Side-chain choices in an antibody Fv against a DUF771 protein

The target was a DUF771 domain-containing protein from Lactobacillaceae: MQELKIPNSNITVHFEKQVQLISTETIQQLENQSLLGRTWKVHDVAQRLNKGDNWVRKYILNNPRYLADFNQMEAEGTVWKPHGTSPWLFKATAFAQWLEDHMSEFQLNGNQK

The starting Fv, with its heavy chain (HC) and light chain (LC) each numbered sequentially: VH: QVQLVQSGAEVKKPGASVKVSCKASGYTFTSSFMHWVRQAPGQGLEWIGYININFGDAYYNQKFKNRVTMTRDTSTSTAYMELSRLRSEDTAVYYCARDDGSSEDSGGIMDIWGQGTTLTVSS VL: DIQMTQSPSSLSASVGDRVTITCKASQSLDDTGESYLNWYQQKPGKAPKLLIYAASNLQSGVPSRFSGSGSGTDFTLTISPVQAEDFATYYCQQDYSLPYTFGAGTKLELK

Predicted starting complex, target first:
């Protein structure tokens, strides 16, 4: 990995440091796998959306629009509503997909100051 | 100045319905939630529910067993709460309260309140 | 539902006293270093007025003699020094999860 030969030429590219060539598809697969087995908290959701924690709580978690979705996800074991000392918890893979499916609605919801 | 002005006092018989209005001014009505809270005479505060003004979706405290409906009219900046199948226990002052959400400091702050609407339910 | 327990239900104080009112939640109100607990003041015949949000943040226009503290399940409203206009009923309220709930209230009376 310190050099790359350009095909059909006498040109060799040298790298001062050891590098690795990774396809865009492989990078996407590694990023998707970073969610597998991961439990998210509200802050993780907020960071994913580039929003504050309170915004997420107000416009997503405590939003009447999505209550039925979260009740169903709780029944499926992919969302855990707060109880006792337990906060909101989310199965990252499932909840990331839910966020993607609803992202256009979030842009309309409470963005005005 | 931010202001919530509620409709006037109501006297109803058991079994009737009441619809209370709450007219908002001085802020962007559609970027907020509206809460409804009641207080029976000599009693504490009881949260009834709230409505997302922009989308019109509402959450109702299950204590009211589908007797409450919250709506709004964005063209007049007015929120409404309707309570049906009234009982004498529904005698209370009913408040609307704004949750403007412009701060990221809390999720459900009722920072501005209407003056209250007195409902009396008696036979 | 999250139950909110206030104590005491009432207390008497003189102008100049330091008063503390407690609020206990049936479960933690914390997430990511934030506590979802608010305090309201209500005088007879008037609408409630927000005093404190997120356990410790003073609402704009509220005198600095009011302060909030606590986390988890245990919260305190402190008034020091008590003024004549502070004789009222105080409510805690959680905005952590639906349905939102209030404490039963604490009445502060002139001794």
């Amino acid at each position: 990995m310190q050099e790359l030969k350009i095909p059909n030429s006498n040109i060799t590219v040298h790298f001062e440091k050891q590098v690795q060539l990774i396809s865009t598809e492989t990078i996407q697969q590694l990023e998707n796998q970073s969610l597998l087995g991961r439990t998210w908290k509200v802050h993780d959701v907020a960071q994913r959306l580039n929003k504050g924690d309170n915004w997420v709580r107000k416009y997503i978690l405590n939003n009447p629009r999505y209550l039925a979705d979260f009740n169903q996800m709780e029944a499926e074991g992919t969302v855990w509503k707060p109880h006792g000392t337990s906060p909101w918890l989310f199965k990252a893979t499932a909840f990331a997909q839910w966020l993607e499916d609803h992202m256009s609605e979030f842009q309309l919801n409470g963005n005005q100051k | 100045q931010v202001q919530l002005v509620q409709s006037g006092a109501e006297v109803k018989k058991p079994g009737a319905s009441v619809k209370v209005s709450c007219k908002a001014s001085g802020y962007t009505f559609t970027s907020s939630f509206m809460h409804w809270v009641r207080q029976a005479p000599g009693q504490g505060l009881e949260w009834i529910g709230y409505i997302n003004i922009n989308f019109g979706d509402a959450y109702y405290n299950q204590k009211f067993k589908n007797r409450v409906t919250m709506t709004r009219d964005t063209s007049t900046s007015t929120a409404y709460m309707e309570l049906s199948r009234l009982r004498s226990e529904d005698t209370a002052v009913y408040y609307c309260a704004r949750d403007d959400g412009s701060s990221e400091d809390s999720g459900g702050i009722m920072d501005i309140w209407g003056q209250g609407t007195t409902l009396t339910v008696s036979s | 539902d999250i139950q909110m327990t206030q104590s005491p239900s009432s207390l008497s104080a003189s102008v100049g006293d330091r008063v503390t009112i407690t609020c206990k939640a049936s479960q933690s109100l914390d997430d990511t270093g934030e506590s979802y607990l608010n305090w309201y003041q209500q005088k007879p015949g008037k609408a409630p007025k927000l005093l404190i949000y997120a356990a410790s943040n003073l609402q704009s226009g509220v005198p600095s003699r009011f302060s909030g503290s606590g986390s988890g399940t245990d919260f305190t409203l402190t008034i020091s020094p008590v003024q004549a206009e502070d004789f009222a009923t105080y409510y805690c309220q959680q905005d952590y999860s639906l349905p939102y709930t209030f404490g039963a209230g604490t009445k502060l009376e002139l001794k």

Nothing was measured in a laboratory; every structure and outcome here was a computed prediction.

The first mutant carried HC Gly107→Leu, in CDR-H3, where glycine only grazed target Lys58. In this variant, the predicted interaction with the target was preserved. Leucine lay against target Asn54, Arg57 and Lys58 and made a backbone hydrogen bond to that lysine, but some LC contacts with target Arg57 and Gly84 disappeared. Gains and losses may have cancelled, and the starting design remained the running best.

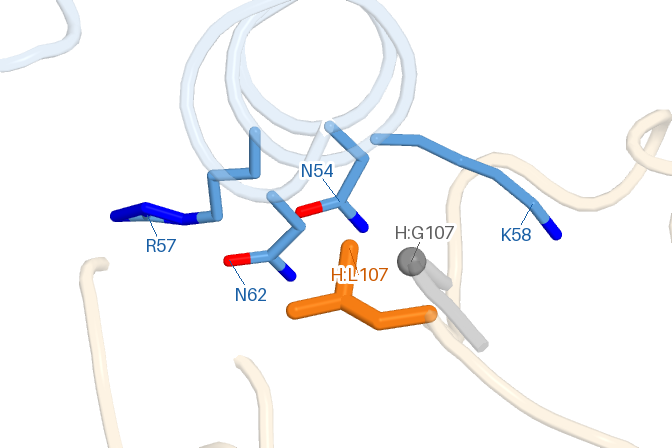
HC Gly107→Leu, with the old residue in gray, the new one in orange, and target Asn54, Arg57, Lys58 and Asn62 in blue. The close-ups each come from a single predicted structure, whose polar contacts are dashed; only those that persist from model to model count as bonds in the text.

HC Gly108→Ile changed the neighboring glycine, which had no consistent contact with the target. This mutation was predicted to leave the binder better able to bind, and it was carried forward. Ile108 hydrogen-bonded through its backbone to target Lys58, and HC Phe33 reached target Pro64, although contacts with target Asn54 and Arg57 thinned. Since its own contact came from the backbone, isoleucine may have helped by restricting the loop's shape.

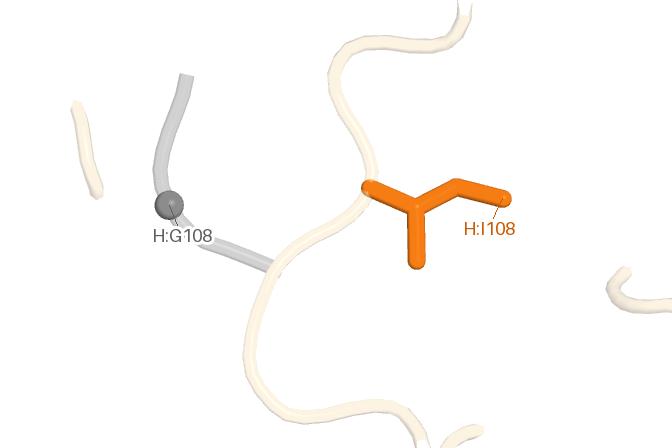
HC Gly108→Ile, with the old binder overlaid on the new pose and no target residue near enough to draw.

LC Ser28→Thr and LC Asp30→Gly came together in CDR-L1. Serine shared a backbone hydrogen bond with target Gly84, while aspartate brushed target Pro87. The prediction flagged the pair as probably neutral for affinity, and neither was kept. Threonine retained the bond, which needed no particular side chain, and glycine made no stable contact. The salt bridge from LC Asp31 to target Arg57 vanished without evident net cost.

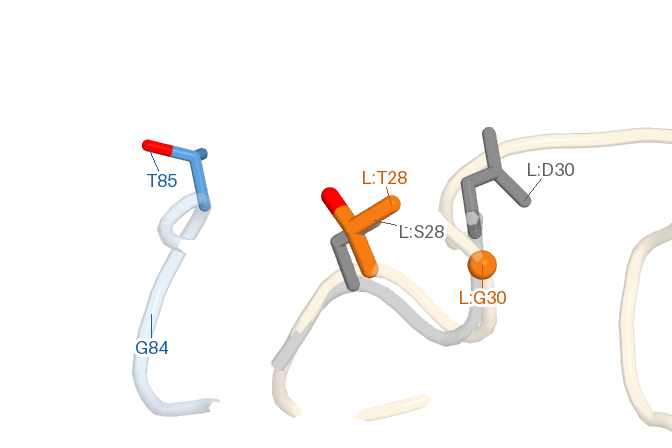
LC Ser28→Thr and Asp30→Gly, shown with target Gly84 and Thr85.

HC Gly101→Ile replaced a CDR-H3 residue whose backbone hydrogen-bonded to target Tyr59. With this modification, computed affinity held steady, and the running best stood. Isoleucine rested against target Tyr59 and Gln107, and other HC contacts formed, but CDR-L1 let go of target Gly84. One chain seemingly gained what the other lost.

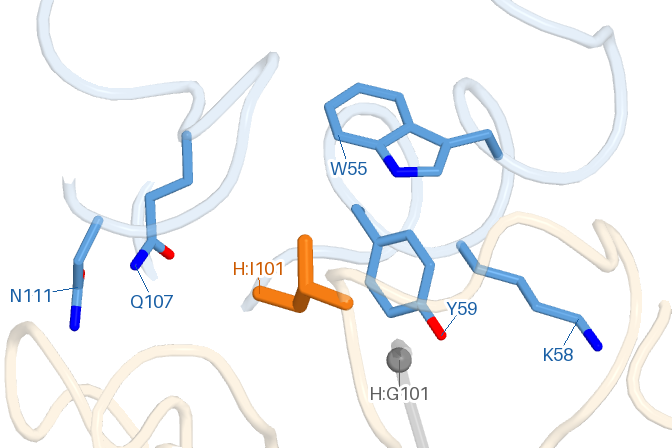
HC Gly101→Ile among target Trp55, Lys58, Tyr59, Gln107 and Asn111.

HC Tyr50→Glu altered a CDR-H2 tyrosine that leaned on target Pro64 and hydrogen-bonded to the backbone of target Asn62. In this mutant, the modelled interaction was weakened, so tyrosine stayed. Glutamate still touched the proline but lost the hydrogen bond, and new contacts elsewhere did not compensate. A charged carboxylate was probably a poor substitute for an aromatic surface beside proline's nonpolar ring.

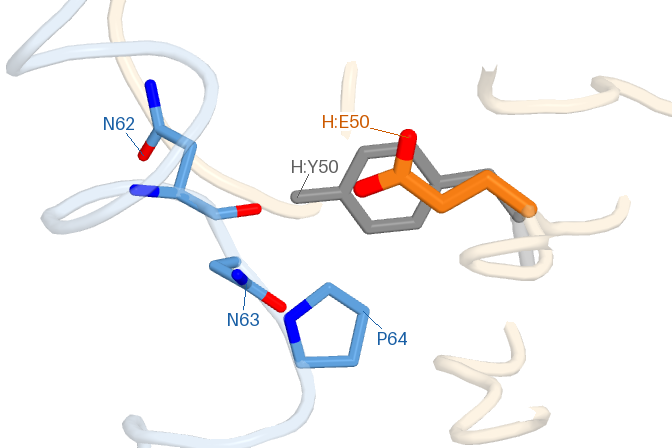
HC Tyr50→Glu beside target Asn62, Asn63 and Pro64.

HC Tyr50→Trp exchanged the same tyrosine, at target Asn62 and Pro64, for a larger aromatic residue. The binder was predicted to be about as able to bind as before, and the mutation was not retained. Tryptophan also lacked the hydrogen bond, yet it covered both target residues. Together, the two substitutions suggested that aromatic packing could suffice here without the hydroxyl.

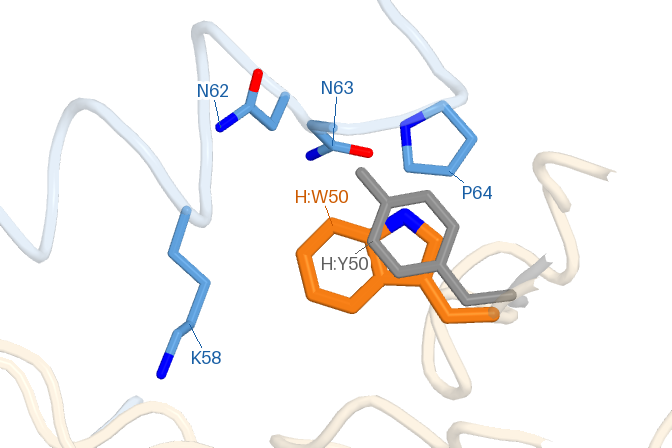
HC Tyr50→Trp beside target Lys58, Asn62, Asn63 and Pro64.

The next mutant combined HC Phe33→Tyr in CDR-H1 with HC Asp100→Leu in CDR-H3. Phenylalanine sat against target Lys58, Tyr59 and Pro64, while aspartate only skimmed that lysine. The prediction flagged a large affinity loss, and both were dropped. The mutant could not be placed reliably on the target, so no contacts explained the result. The added hydroxyl may have crowded a snug site, or losing the charge may have disturbed CDR-H3, but neither mutation was tried alone.

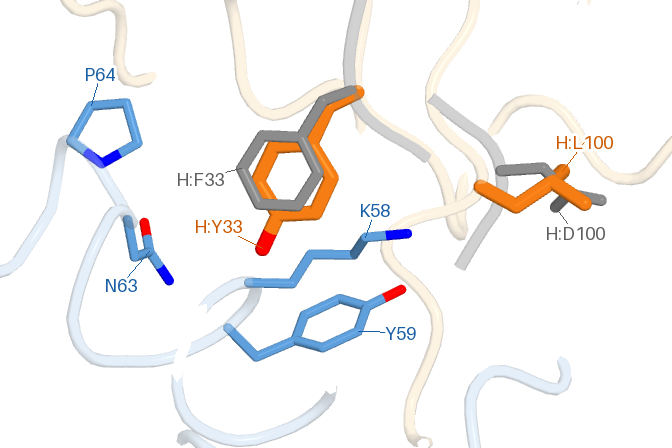
HC Phe33→Tyr and Asp100→Leu overlaid on the earlier design's pose, with target Lys58, Tyr59, Asn63 and Pro64.

HC Ser103→Gly trimmed a CDR-H3 residue with no persistent target contact. Through this change, predicted affinity rose, and the mutant became the running best. The glycine backbone hydrogen-bonded to target Asn111, and HC Ser106 engaged target Asn54 and Lys58, while LC Ser28 lost its bond to target Gly84. Glycine permits backbone angles that serine disfavors, which may have let the loop settle closer.

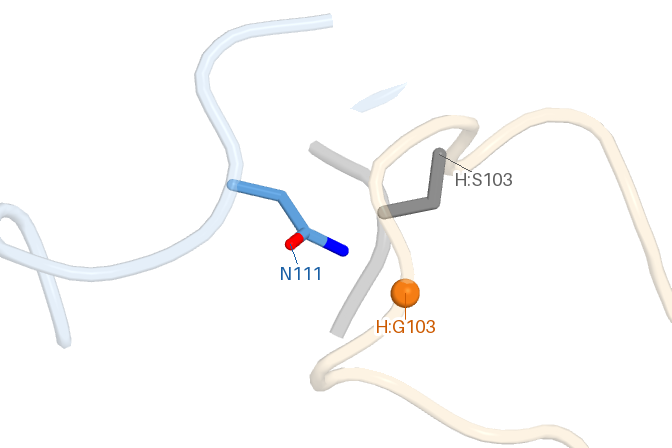
HC Ser103→Gly near target Asn111.

HC Tyr59→Trp enlarged a CDR-H2 ring that lay over target Pro64 and Leu67. In this variant, the computed interaction was maintained, and the running best did not change. Tryptophan touched the same residues, while LC Leu98 lost contact with target Asn62. The extra ring area apparently found nothing new to cover.

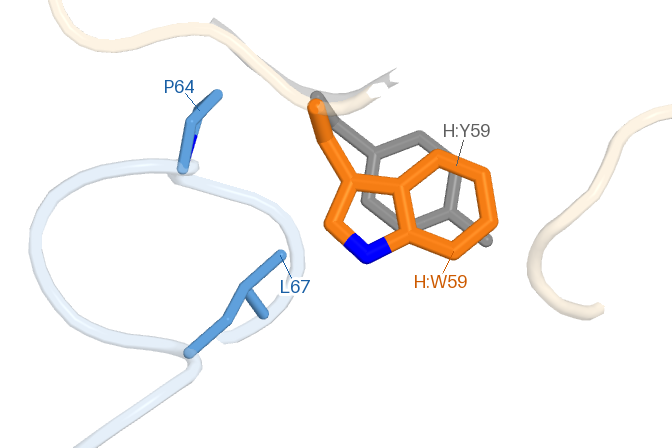
HC Tyr59→Trp with target Pro64 and Leu67.

HC Asn54→Phe, also in CDR-H2, replaced a side chain that scarcely reached target Gln107. The resulting binder was expected to bind better, and it became the running best. Phenylalanine nestled against target Leu108, Asn109 and Gln112. HC Ser31 also met target Gln112, and HC Asn52 touched target Pro64 and hydrogen-bonded to target Asn109, though the recent HC Ser106 contacts lapsed. The large nonpolar ring probably covered a patch that asparagine had left exposed.

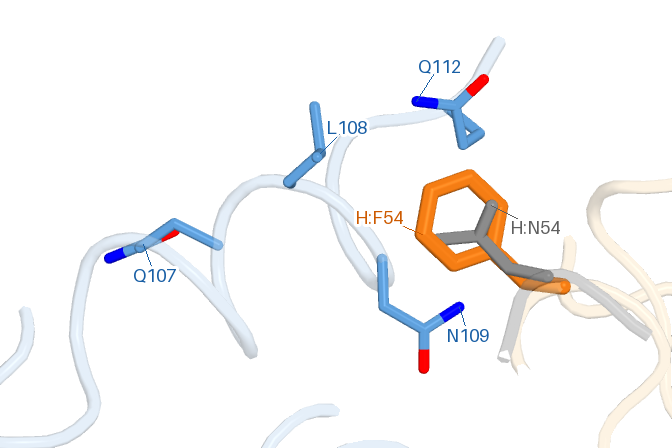
HC Asn54→Phe with target Gln107, Leu108, Asn109 and Gln112.

HC Phe55→Asn was paired with LC Asp31→Asn. The phenylalanine, in CDR-H2, lay against target Arg65, Glu105 and Asn109, and the aspartate, in CDR-L1, formed a salt bridge with target Arg57. The pair was flagged for a large drop in predicted affinity and was discarded. No dependable binding arrangement emerged, and the two effects could not be separated. Because that salt bridge had vanished harmlessly in an earlier mutant, loss of the ring was the likelier cause, though an unproven one.

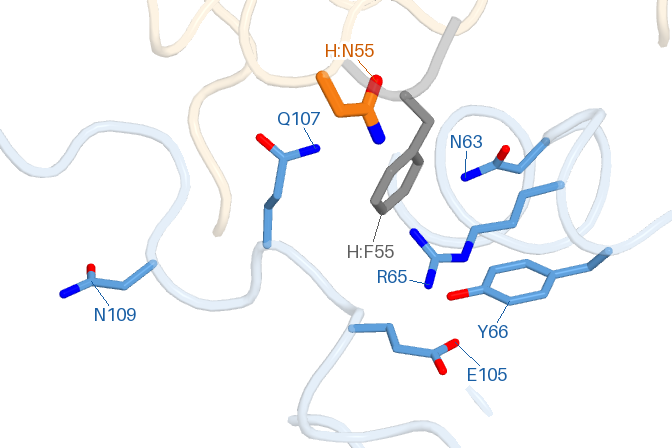
HC Phe55→Asn among target Asn63, Arg65, Tyr66, Glu105, Gln107 and Asn109.

LC Tyr96→Leu and LC Tyr100→Trp changed CDR-L3. The former tyrosine touched target Pro82 and made a backbone hydrogen bond to target Arg57, while the latter hydrogen-bonded to target Asn62. With these mutations, modelled affinity rose, and both joined the running best. Those hydrogen bonds were lost, but leucine stayed against the proline and tryptophan pressed on the asparagine. CDR-L1 also gained contacts with target Thr85, Pro87 and Trp88. A closer LC fit may have outweighed the lost bonds, although neither mutation could be credited alone.

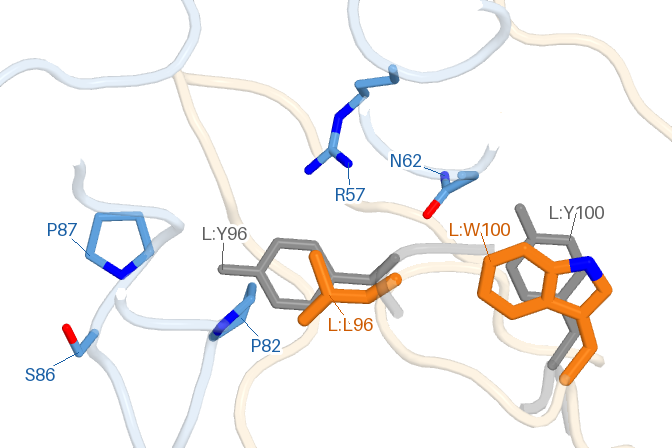
LC Tyr96→Leu and Tyr100→Trp with target Arg57, Asn62, Pro82, Ser86 and Pro87.

HC Phe54→Gln and HC Phe55→Asp replaced adjacent rings that together covered target Arg65, Glu105, Leu108, Asn109 and Gln112. In this mutant, the predicted interaction was weakened, so both rings stayed. Glutamine hydrogen-bonded to target Gln107, aspartate made only glancing contact with target Asn63 and Arg65, and supporting contacts from HC Ser31 and Asn52 fell away. Smaller polar side chains probably could not supply the same broad packing.

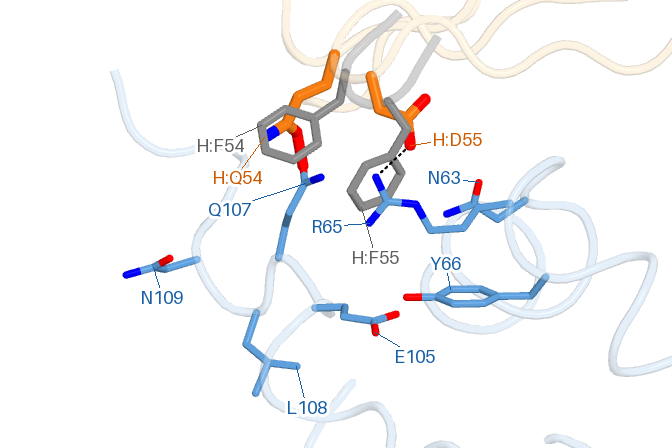
HC Phe54→Gln and Phe55→Asp with target Asn63, Arg65, Tyr66, Glu105, Gln107, Leu108 and Asn109.

LC Thr32→Arg lengthened a CDR-L1 side chain that rested on target His43. It was predicted to leave binding about as strong as before, and it was not adopted. Arginine kept that contact and added a hydrogen bond to the histidine and a salt bridge to target Asp53. LC Leu96 gained a backbone bond to target Arg57, while LC Asp31 lost its bond to target Trp88. The cost of desolvating and ordering a long charged side chain may have offset the gains.

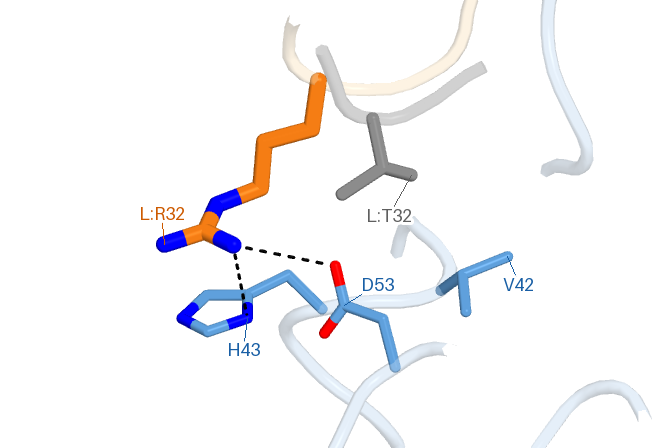
LC Thr32→Arg near target Val42, His43 and Asp53.

The overall best design carried HC Asn54→Phe, Ser103→Gly and Gly108→Ile with LC Tyr96→Leu and Tyr100→Trp, and it was predicted to bind far better than the start, with a confidently modelled interface.

Its sequence was: VH: QVQLVQSGAEVKKPGASVKVSCKASGYTFTSSFMHWVRQAPGQGLEWIGYINIFFGDAYYNQKFKNRVTMTRDTSTSTAYMELSRLRSEDTAVYYCARDDGSGEDSGIIMDIWGQGTTLTVSS VL: DIQMTQSPSSLSASVGDRVTITCKASQSLDDTGESYLNWYQQKPGKAPKLLIYAASNLQSGVPSRFSGSGSGTDFTLTISPVQAEDFATYYCQQDLSLPWTFGAGTKLELK

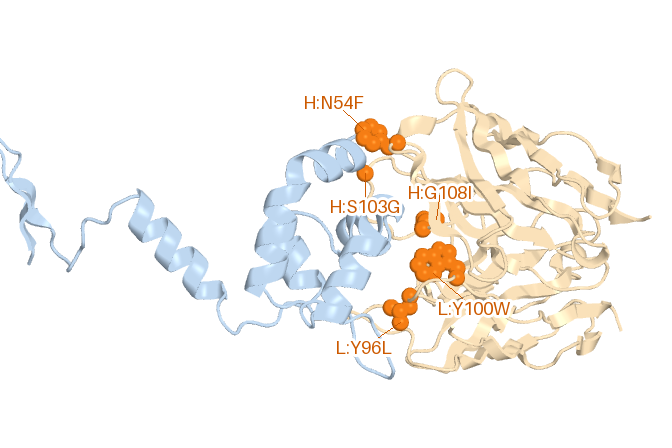
The whole final complex, with the target in pale blue, the binder in pale orange and side chains that differ from the start as orange spheres.

Against this target, the predictions favored aromatic HC side chains on the helical surface: Phe33, Tyr or Trp at 50 and 59 around target Pro64, and Phe54 and Phe55 around target Asn109. In CDR-H3 they favored Gly103 and Ile108, probably for loop shape. On the LC, they preferred Leu96 and Trp100 as a pair, against target Pro82 and Asn62. HC Asp57, HC Asp99 and LC Asp31 met target Arg65, Lys58 and Arg57, respectively, although no mutant isolated the value of those salt bridges.

The predictions argued against glutamate at HC 50, against polar replacements for HC Phe54 and Phe55 together, and most strongly against pairing HC Phe33→Tyr with HC Asp100→Leu or HC Phe55→Asn with LC Asp31→Asn. Extra bulk at HC 101 or 107 and a new salt bridge at LC 32 brought no clear predicted benefit, so each added contact had to be weighed against what the rest of the interface gave up.